# Shaping a minibinder for DNA polymerase III subunit epsilon

A phenylalanine on a helix of DNA polymerase III subunit epsilon, a bacterial proofreading enzyme, marks the site addressed by this 92-residue minibinder. The structures and binding outcomes here are all computational predictions, not experimental measurements.

Target sequence: MKTSFTAIDFETATSHHICSVGIVTFENGEIIDEYHALIKPPNNEYNWHNIKVHGITERHTQNMPSFNEIYPEIKKRIHGKTLVAHNESFDRNVLTKTMRDYSIDYSELNIAEKWVCTMKIYKAKGYKPANLNACCQQNNIQLEHHQALSDARACGKLFLIA

Starting binder: QFNIEEIAKAMGSPGGVEELLFTLLEMFKDGKISEEQFEDAVFDIYSAGFSIEVYEEVVKFLEEVVEQNPELKDLLEDAIDNLENRIEYLSQ

Backbone model:
């Protein structure tokens, strides 16, 4: 189970609208691929609080591909994989809602309906709080929090040591 | 037919959001909506732009529901986690 898995993290501009993705594939305890992309959200529209959190703005994404344009790069990396995310239900809902917006059937990804959730794993270990930053601090994992690639990498490392 | 996102925004208070969630839970228990439809509605509440105070009261409400209805723990734990994440966002 932990020999091959793919960690994923999204940042959102507003609502479920993706503005950044990080995808990190682990095999046999080693990172074998890292992928990061900025994504132009619908109408290039942002919520101020989201900008404060991740630092991505309209200027960063005005010339970036939309989700449907980047989707082939995402699909080839997550298709048929065991997905892992910290607070999995959030990222899964973001992905499924976005795929519906573009009329892309979630089933074509050939992945589980629910993913592995590192937050739930660490809650079961007794972590309070069990947010990504707290888990990383207690396990000496470097984190540039709210950067999609860094968050995905850290999530994958947390799953390895779980 | 009500758009859940529009209803949640129009209510704009802890009491209104709690009443909406109670209704959605009753519908879920009655088989009138699926787990996915419930999760979609929670995400609409997450993204509705309520204040920290509203989200904090909603989390407290859901924790009380879980305490009184342990069979709903798996469903509501995801909702609570997502709303707590939104509170963290707004606290930045």
């Amino acid at each position: 189970m932990k020999t091959s898995f793919t960690a994923i993290d999204f940042e959102t501009a507003t609502s479920h609208h993706i503005c950044s993705v990080g995808i990190v594939t682990f095999e046999n305890g080693e990172i074998i691929d890292e992928y990061h992309a900025l994504i132009k959200p619908p109408n290039n529209e942002y919520n101020w609080h989201n900008i404060k959190v991740h630092g991505i703005t309209e200027r960063h994404t005005q010339n970036m591909p939309s989700f449907n344009e980047i989707y082939p790069e995402i699909k080839k990396r997550i298709h048929g994989k065991t997905l892992v995310a910290h607070n999995e239900s959030f990222d899964r809902n973001v992905l499924t809602k976005t795929m519906r917006d573009y009329s892309i059937d979630y089933s074509e990804l050939n992945i589980a309906e629910k993913w592995v959730c590192t937050m739930k794993i660490y809650k079961a270990k007794g972590y309070k709080p069990a947010n990504l930053n707290a888990c990383c601090q207690q396990n000496n994992i470097q984190l540039e929090h709210h950067q999609a690639l860094s968050d995905a990498r850290a999530c994958g490392k947390l799953f390895l040591i779980a | 037919q009500f758009n859940i996102e529009e209803i949640a925004k129009a209510m704009g208070s802890p009491g209104g959001v709690e009443e909406l969630l109670f209704t959605l839970l009753e519908m879920f228990k009655d088989g009138k909506i699926s787990e996915e439809q419930f999760e979609d509605a929670v995400f609409d509440i997450y993204s509705a732009g309520f204040s920290i105070e509203v989200y904090e009261e909603v989390v407290k409400f859901l924790e009380e529901v879980v305490e009184q209805n342990p069979e709903l723990k798996d469903l509501l734990e995801d909702a609570i986690d997502n709303l707590e994440n939104r509170i963290e966002y707004l606290s930045q």

That phenylalanine is target F90, and the binder meets it and its surroundings with helices 3 and 5. Each trial makes replacements in the template, meaning the best design so far. Residues belong to the binder unless marked as the target's.

## Trial 1

Problem: What do F43E in helix 3 and E77H in helix 5 do?

Solution: The modelled interaction gets much weaker, and the binder has no reliable placement. In the template, F43 rests against target S15, H16, F90, N93, V94 and K97, while E77 only grazes target K123. Putting a charge in that partly hydrophobic patch is the likelier cause.

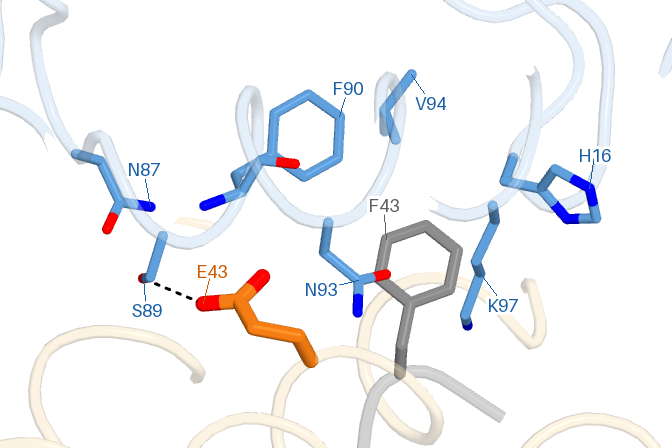
F43E near target H16, F90 and V94, with the old side chain gray, the new one orange and target residues blue. These views use one predicted model apiece and draw its polar contacts as dashes; the text counts only contacts that most of the models share.

## Trial 2

Problem: How does the template respond to E39W, E88H and Y89W?

Solution: The set is predicted to diminish binding. W39 lies against target S89 and N93 but gives up the salt bridge to target R92, and E35 loses its bridge to target K114. In helix 5, H88 and W89 roughly repeat the old contacts, so lost charge pairing may be responsible.

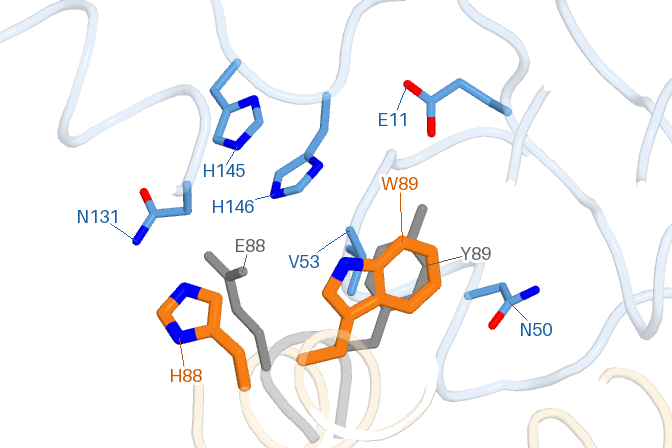
Y89W and E88H near target N50, V53 and N131.

## Trial 3

Problem: What follows from E36Q, R86I and E88R?

Solution: A much weaker modelled interaction follows. Neutral Q36 cannot keep the salt bridge to target R100, and I86 cannot hydrogen-bond to target N50 as arginine does. New contacts, including R88 against target N131, apparently fail to compensate.

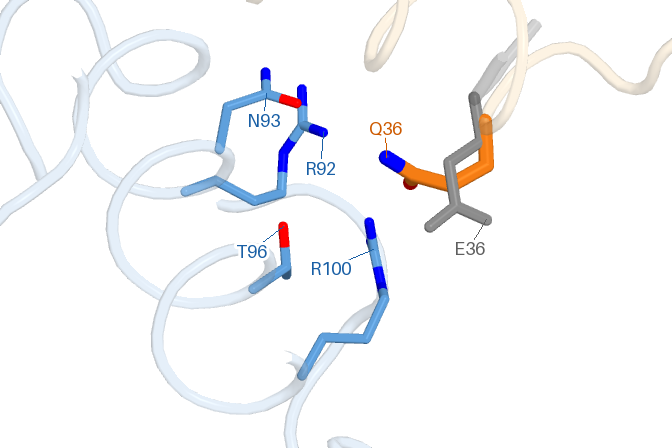
E36Q with target R92, N93, T96 and R100.

## Trial 4

Problem: What happens with E35D and F43K, both in helix 3?

Solution: They are predicted to diminish binding sharply, leaving the binding position uncertain. Aspartate shortens the acid that reaches target K114, while lysine replaces the ring with a positive charge near target K97. Either could contribute.

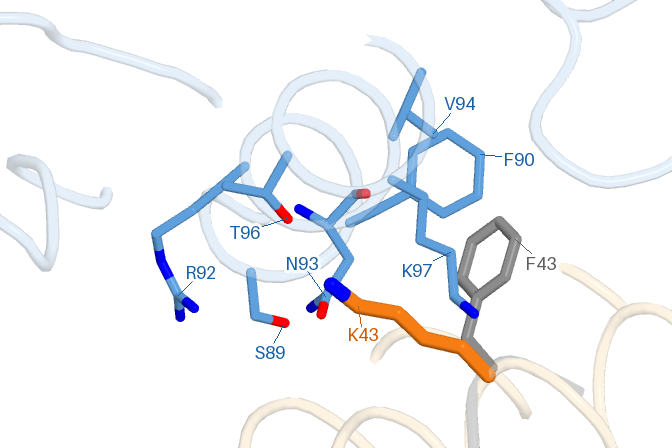
F43K overlaid on the template's pose, near target F90, V94 and K97.

## Trial 5

Problem: Where do E35Q, D40E and D44G lead?

Solution: The modelled interaction gets far weaker. E40 keeps the salt bridge to target R100, but Q35 and G44 forfeit those to target K114 and K97, and E36 loses its own to target R100. Although E39 picks up target K114, the face has less negative charge, and glycine may loosen the helix.

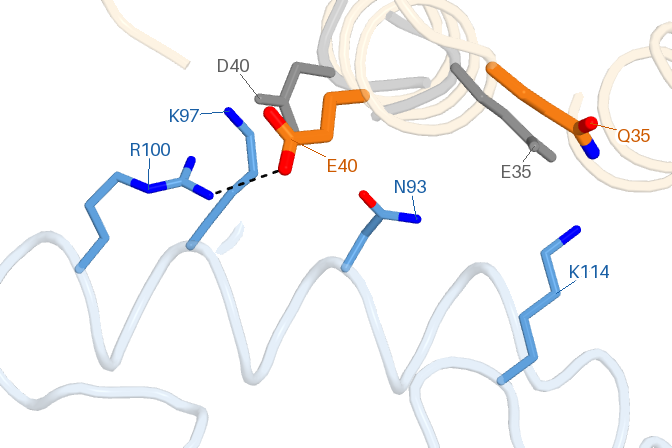
D40E and E35Q with target K97, R100 and K114.

## Trial 6

Problem: What is the effect of D44G with Y89F?

Solution: This pair is predicted to diminish binding. G44 again leaves target K97 without its acid. F89 retains the ring contacts with target N50 and V53 and adds target H49, but nearby R86 loses its hydrogen bond to target N50. Both ends of the interface change, so the cost cannot be assigned to one.

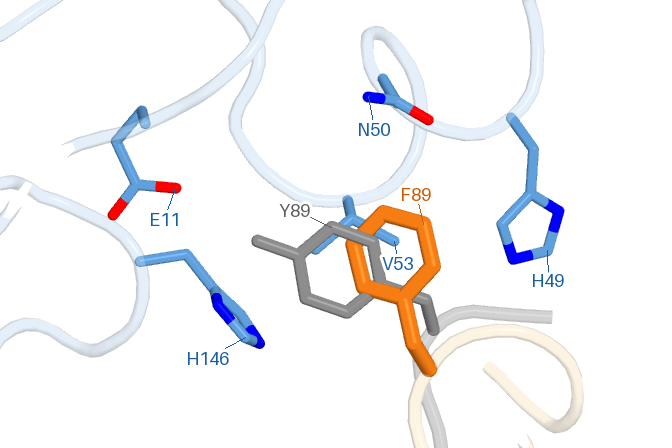
Y89F beside target H49, N50 and V53.

## Trial 7

Problem: How do E36L and D81S affect the design?

Solution: The modelled interaction gets stronger, and this becomes the template. L36 trades the salt bridge with target R100 for packing against target E113 and K114, whose carbon stems can suit a leucine. S81 leaves target M119 and K123 and hydrogen-bonds to target N87. E39 also gains a bridge to target K114. Neither replacement is tested alone.

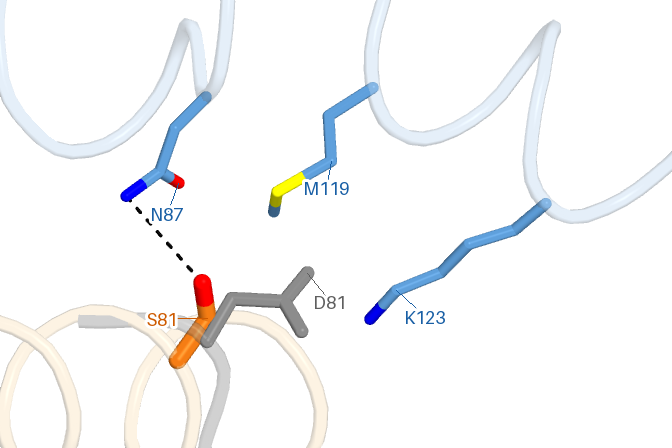
D81S with target N87, M119 and K123.

## Trial 8

Problem: What comes of D40E, V58A and the reversal S81D?

Solution: Together they are predicted to boost binding, and all are carried forward. The longer E40 keeps salt bridges to target K97 and R100, and packs against that lysine instead of hydrogen-bonding to its backbone. D81 regains target M119 and K123, while A58 in helix 4 has no lasting target contact. Serine at 81 is evidently dispensable, hinting that L36 matters more in the previous gain.

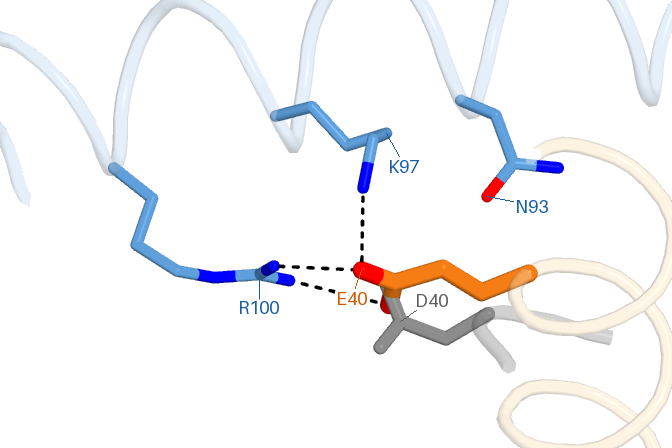
D40E with target N93, K97 and R100.

## Trial 9

Problem: What changes with E39D and Y46R in helix 3?

Solution: The modelled interaction stays about the same, so the template stands. The shorter D39 keeps its bridge to target R92 and swaps the one to target K114 for hydrogen bonds with target S89 and N93. R46 lies against target F90, as tyrosine does. The effects may be small or may cancel.

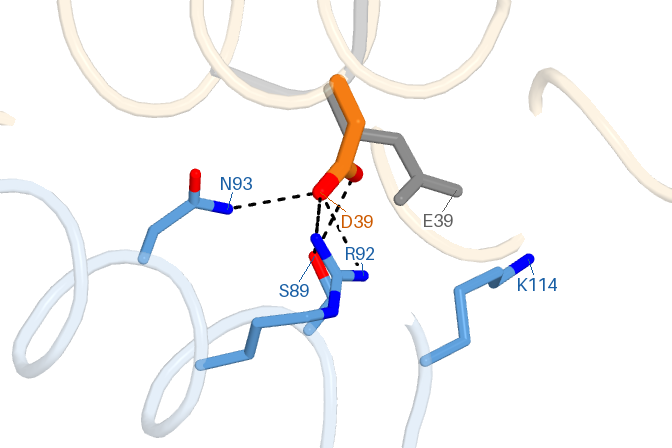
E39D with target S89, R92, N93 and K114.

## Trial 10

Problem: How does E39D fare alongside Y89E and L90A?

Solution: This combination is predicted to diminish binding greatly. E89 still touches target V53 but no longer target N50, and the small A90 loses target H49. Since E39D is tolerated in the preceding trial, removing the bulky side chains that end helix 5 is the more plausible cause.

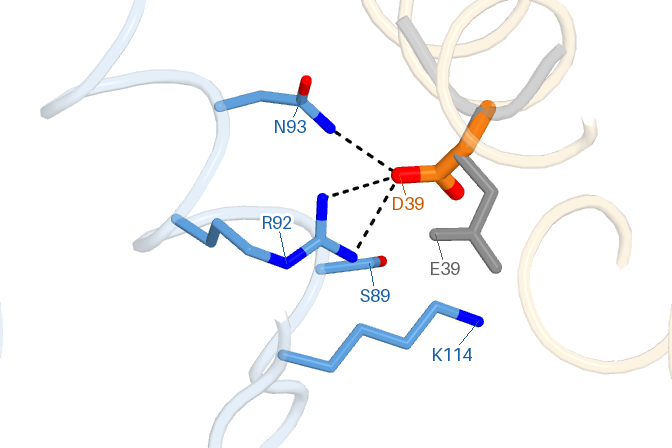
E39D near target R92, N93 and K114.

## Trial 11

Problem: What do E35R and D81P bring about?

Solution: The modelled interaction gets weaker. R35 turns a salt bridge with target K114 into a likely repulsion from target K114 and K120. P81 still packs against target M119 but loses the bridge to target K123. Proline may also distort helix 5, where D78 and N82 lose their hydrogen bonds to target S89.

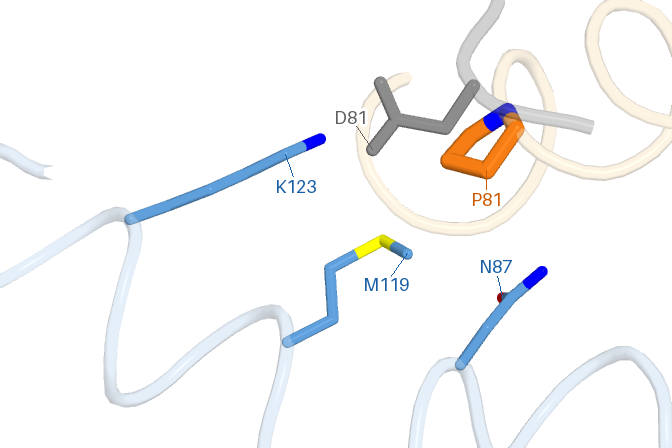
D81P with target N87, M119 and K123.

## Trial 12

Problem: What results from E39M, F43L and N82D?

Solution: They are predicted to diminish binding substantially. M39 loses the bridges to target R92 and K114. L43 keeps most of the ring's neighbours but misses target K97, and L36 slips off target E113 and K114. D82 still hydrogen-bonds to target S89, so the losses along helix 3 look more important.

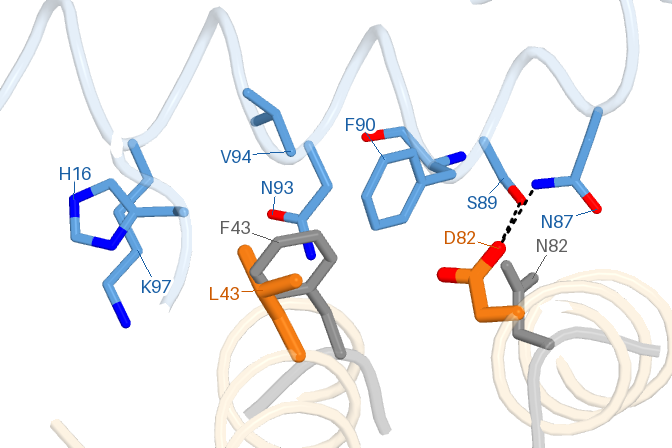
F43L and N82D near target H16, S89, F90 and K97.

## Trial 13

Problem: How does the template take Y46R, S47T and D74E?

Solution: The modelled interaction gets stronger, making this the new template. R46 packs against target F90 and adds a hydrogen bond to target N87. T47, with its extra methyl group, settles against target S15, which serine only brushes. E74 just reaches target K120, and R86 gains a hydrogen bond to target N47. Y46R brings no net gain alongside E39D, so it cannot simply take the credit.

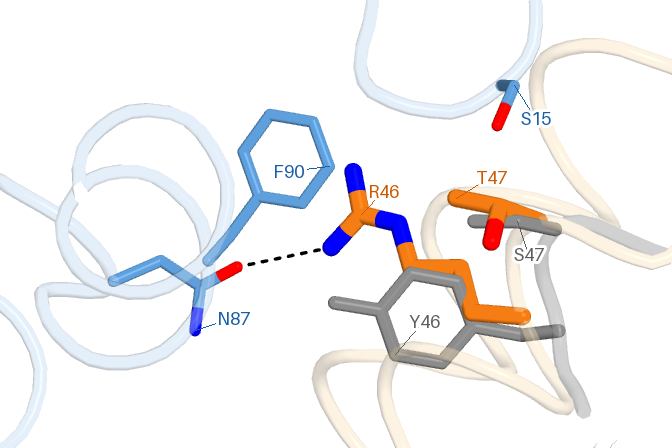
Y46R and S47T with target S15, N87 and F90.

## Trial 14

Problem: What happens under F43K, D44Y and Y89E?

Solution: The modelled interaction gets far weaker, with no dependable docked arrangement. The replacements remove the ring against target F90, the acid paired with target K97 and the ring against target N50 and V53. Every variant with a charge at 43 loses its placement, which points to that position.

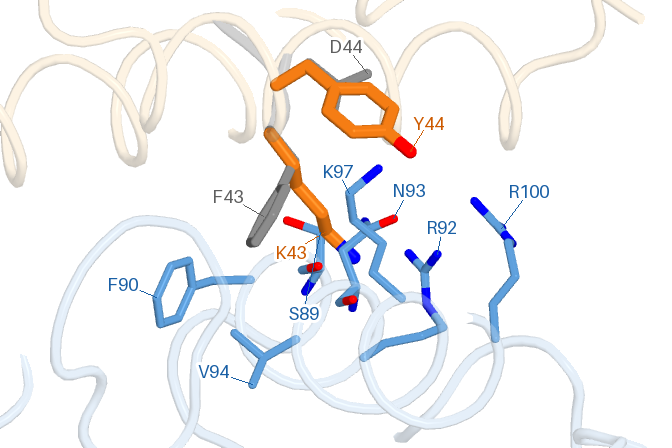
F43K and D44Y overlaid on the template's pose, near target F90, K97 and R100.

## Trial 15

Problem: What do Q1E and F43W do?

Solution: They are predicted to diminish binding severely. Position 1 stays clear of the target, making tryptophan the main suspect. W43 keeps the old neighbours and adds target S15, but R46 and D78 lose hydrogen bonds to target N87 and S89. The larger ring may push the surfaces out of register.

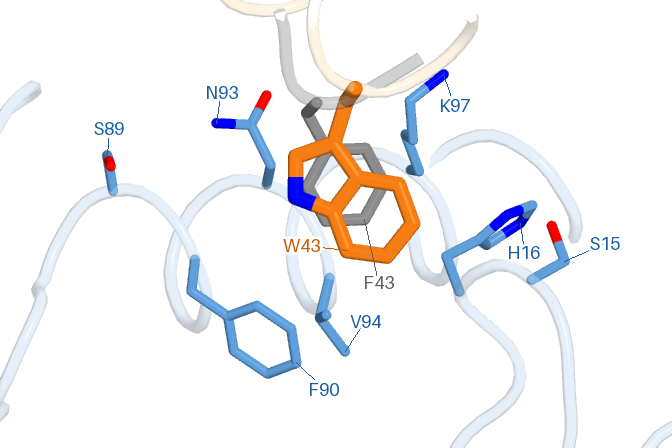
F43W near target S15, H16, F90 and V94.

## What this target wants

The best design comes from trial 13 and carries E36L, D40E, Y46R, S47T, V58A and D74E. Its modelled interaction is much stronger than the starting binder's, and its interface is confidently predicted.

Final binder: QFNIEEIAKAMGSPGGVEELLFTLLEMFKDGKISELQFEEAVFDIRTAGFSIEVYEEAVKFLEEVVEQNPELKELLEDAIDNLENRIEYLSQ

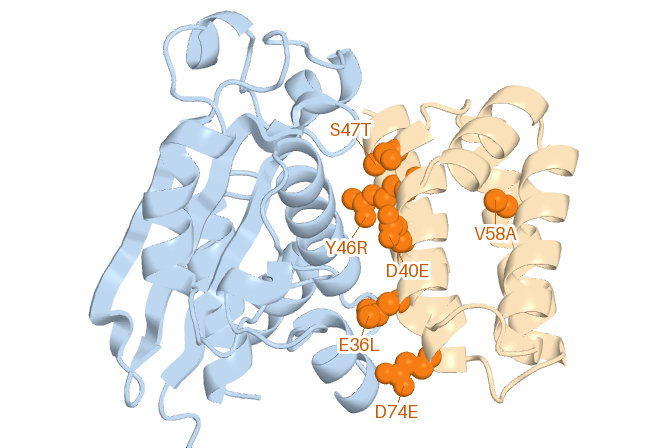
The final complex, with the target pale blue, the binder pale orange and side chains that differ from the start as orange spheres.

The predictions favor phenylalanine at 43, seated against target H16, F90 and V94. Around it, they favor acids at 35, 39, 40 and 44 facing target R92, K97, R100 and K114. Leucine at 36, arginine at 46 and threonine at 47 complete helix 3, though each arrives with other replacements.

On helix 5, the favored pattern has acids at 77 and 81 for target K123, hydrogen-bonding side chains at 78 and 82 for target S89, and arginine at 86 for target N47 and N50. Bulky Y89 and L90 cover target H49, N50 and V53.

The predictions argue against charging or resizing position 43, stripping acids from the face opposite the target's basic residues, putting glycine or proline in the contact helices, and trimming the bulky end of helix 5.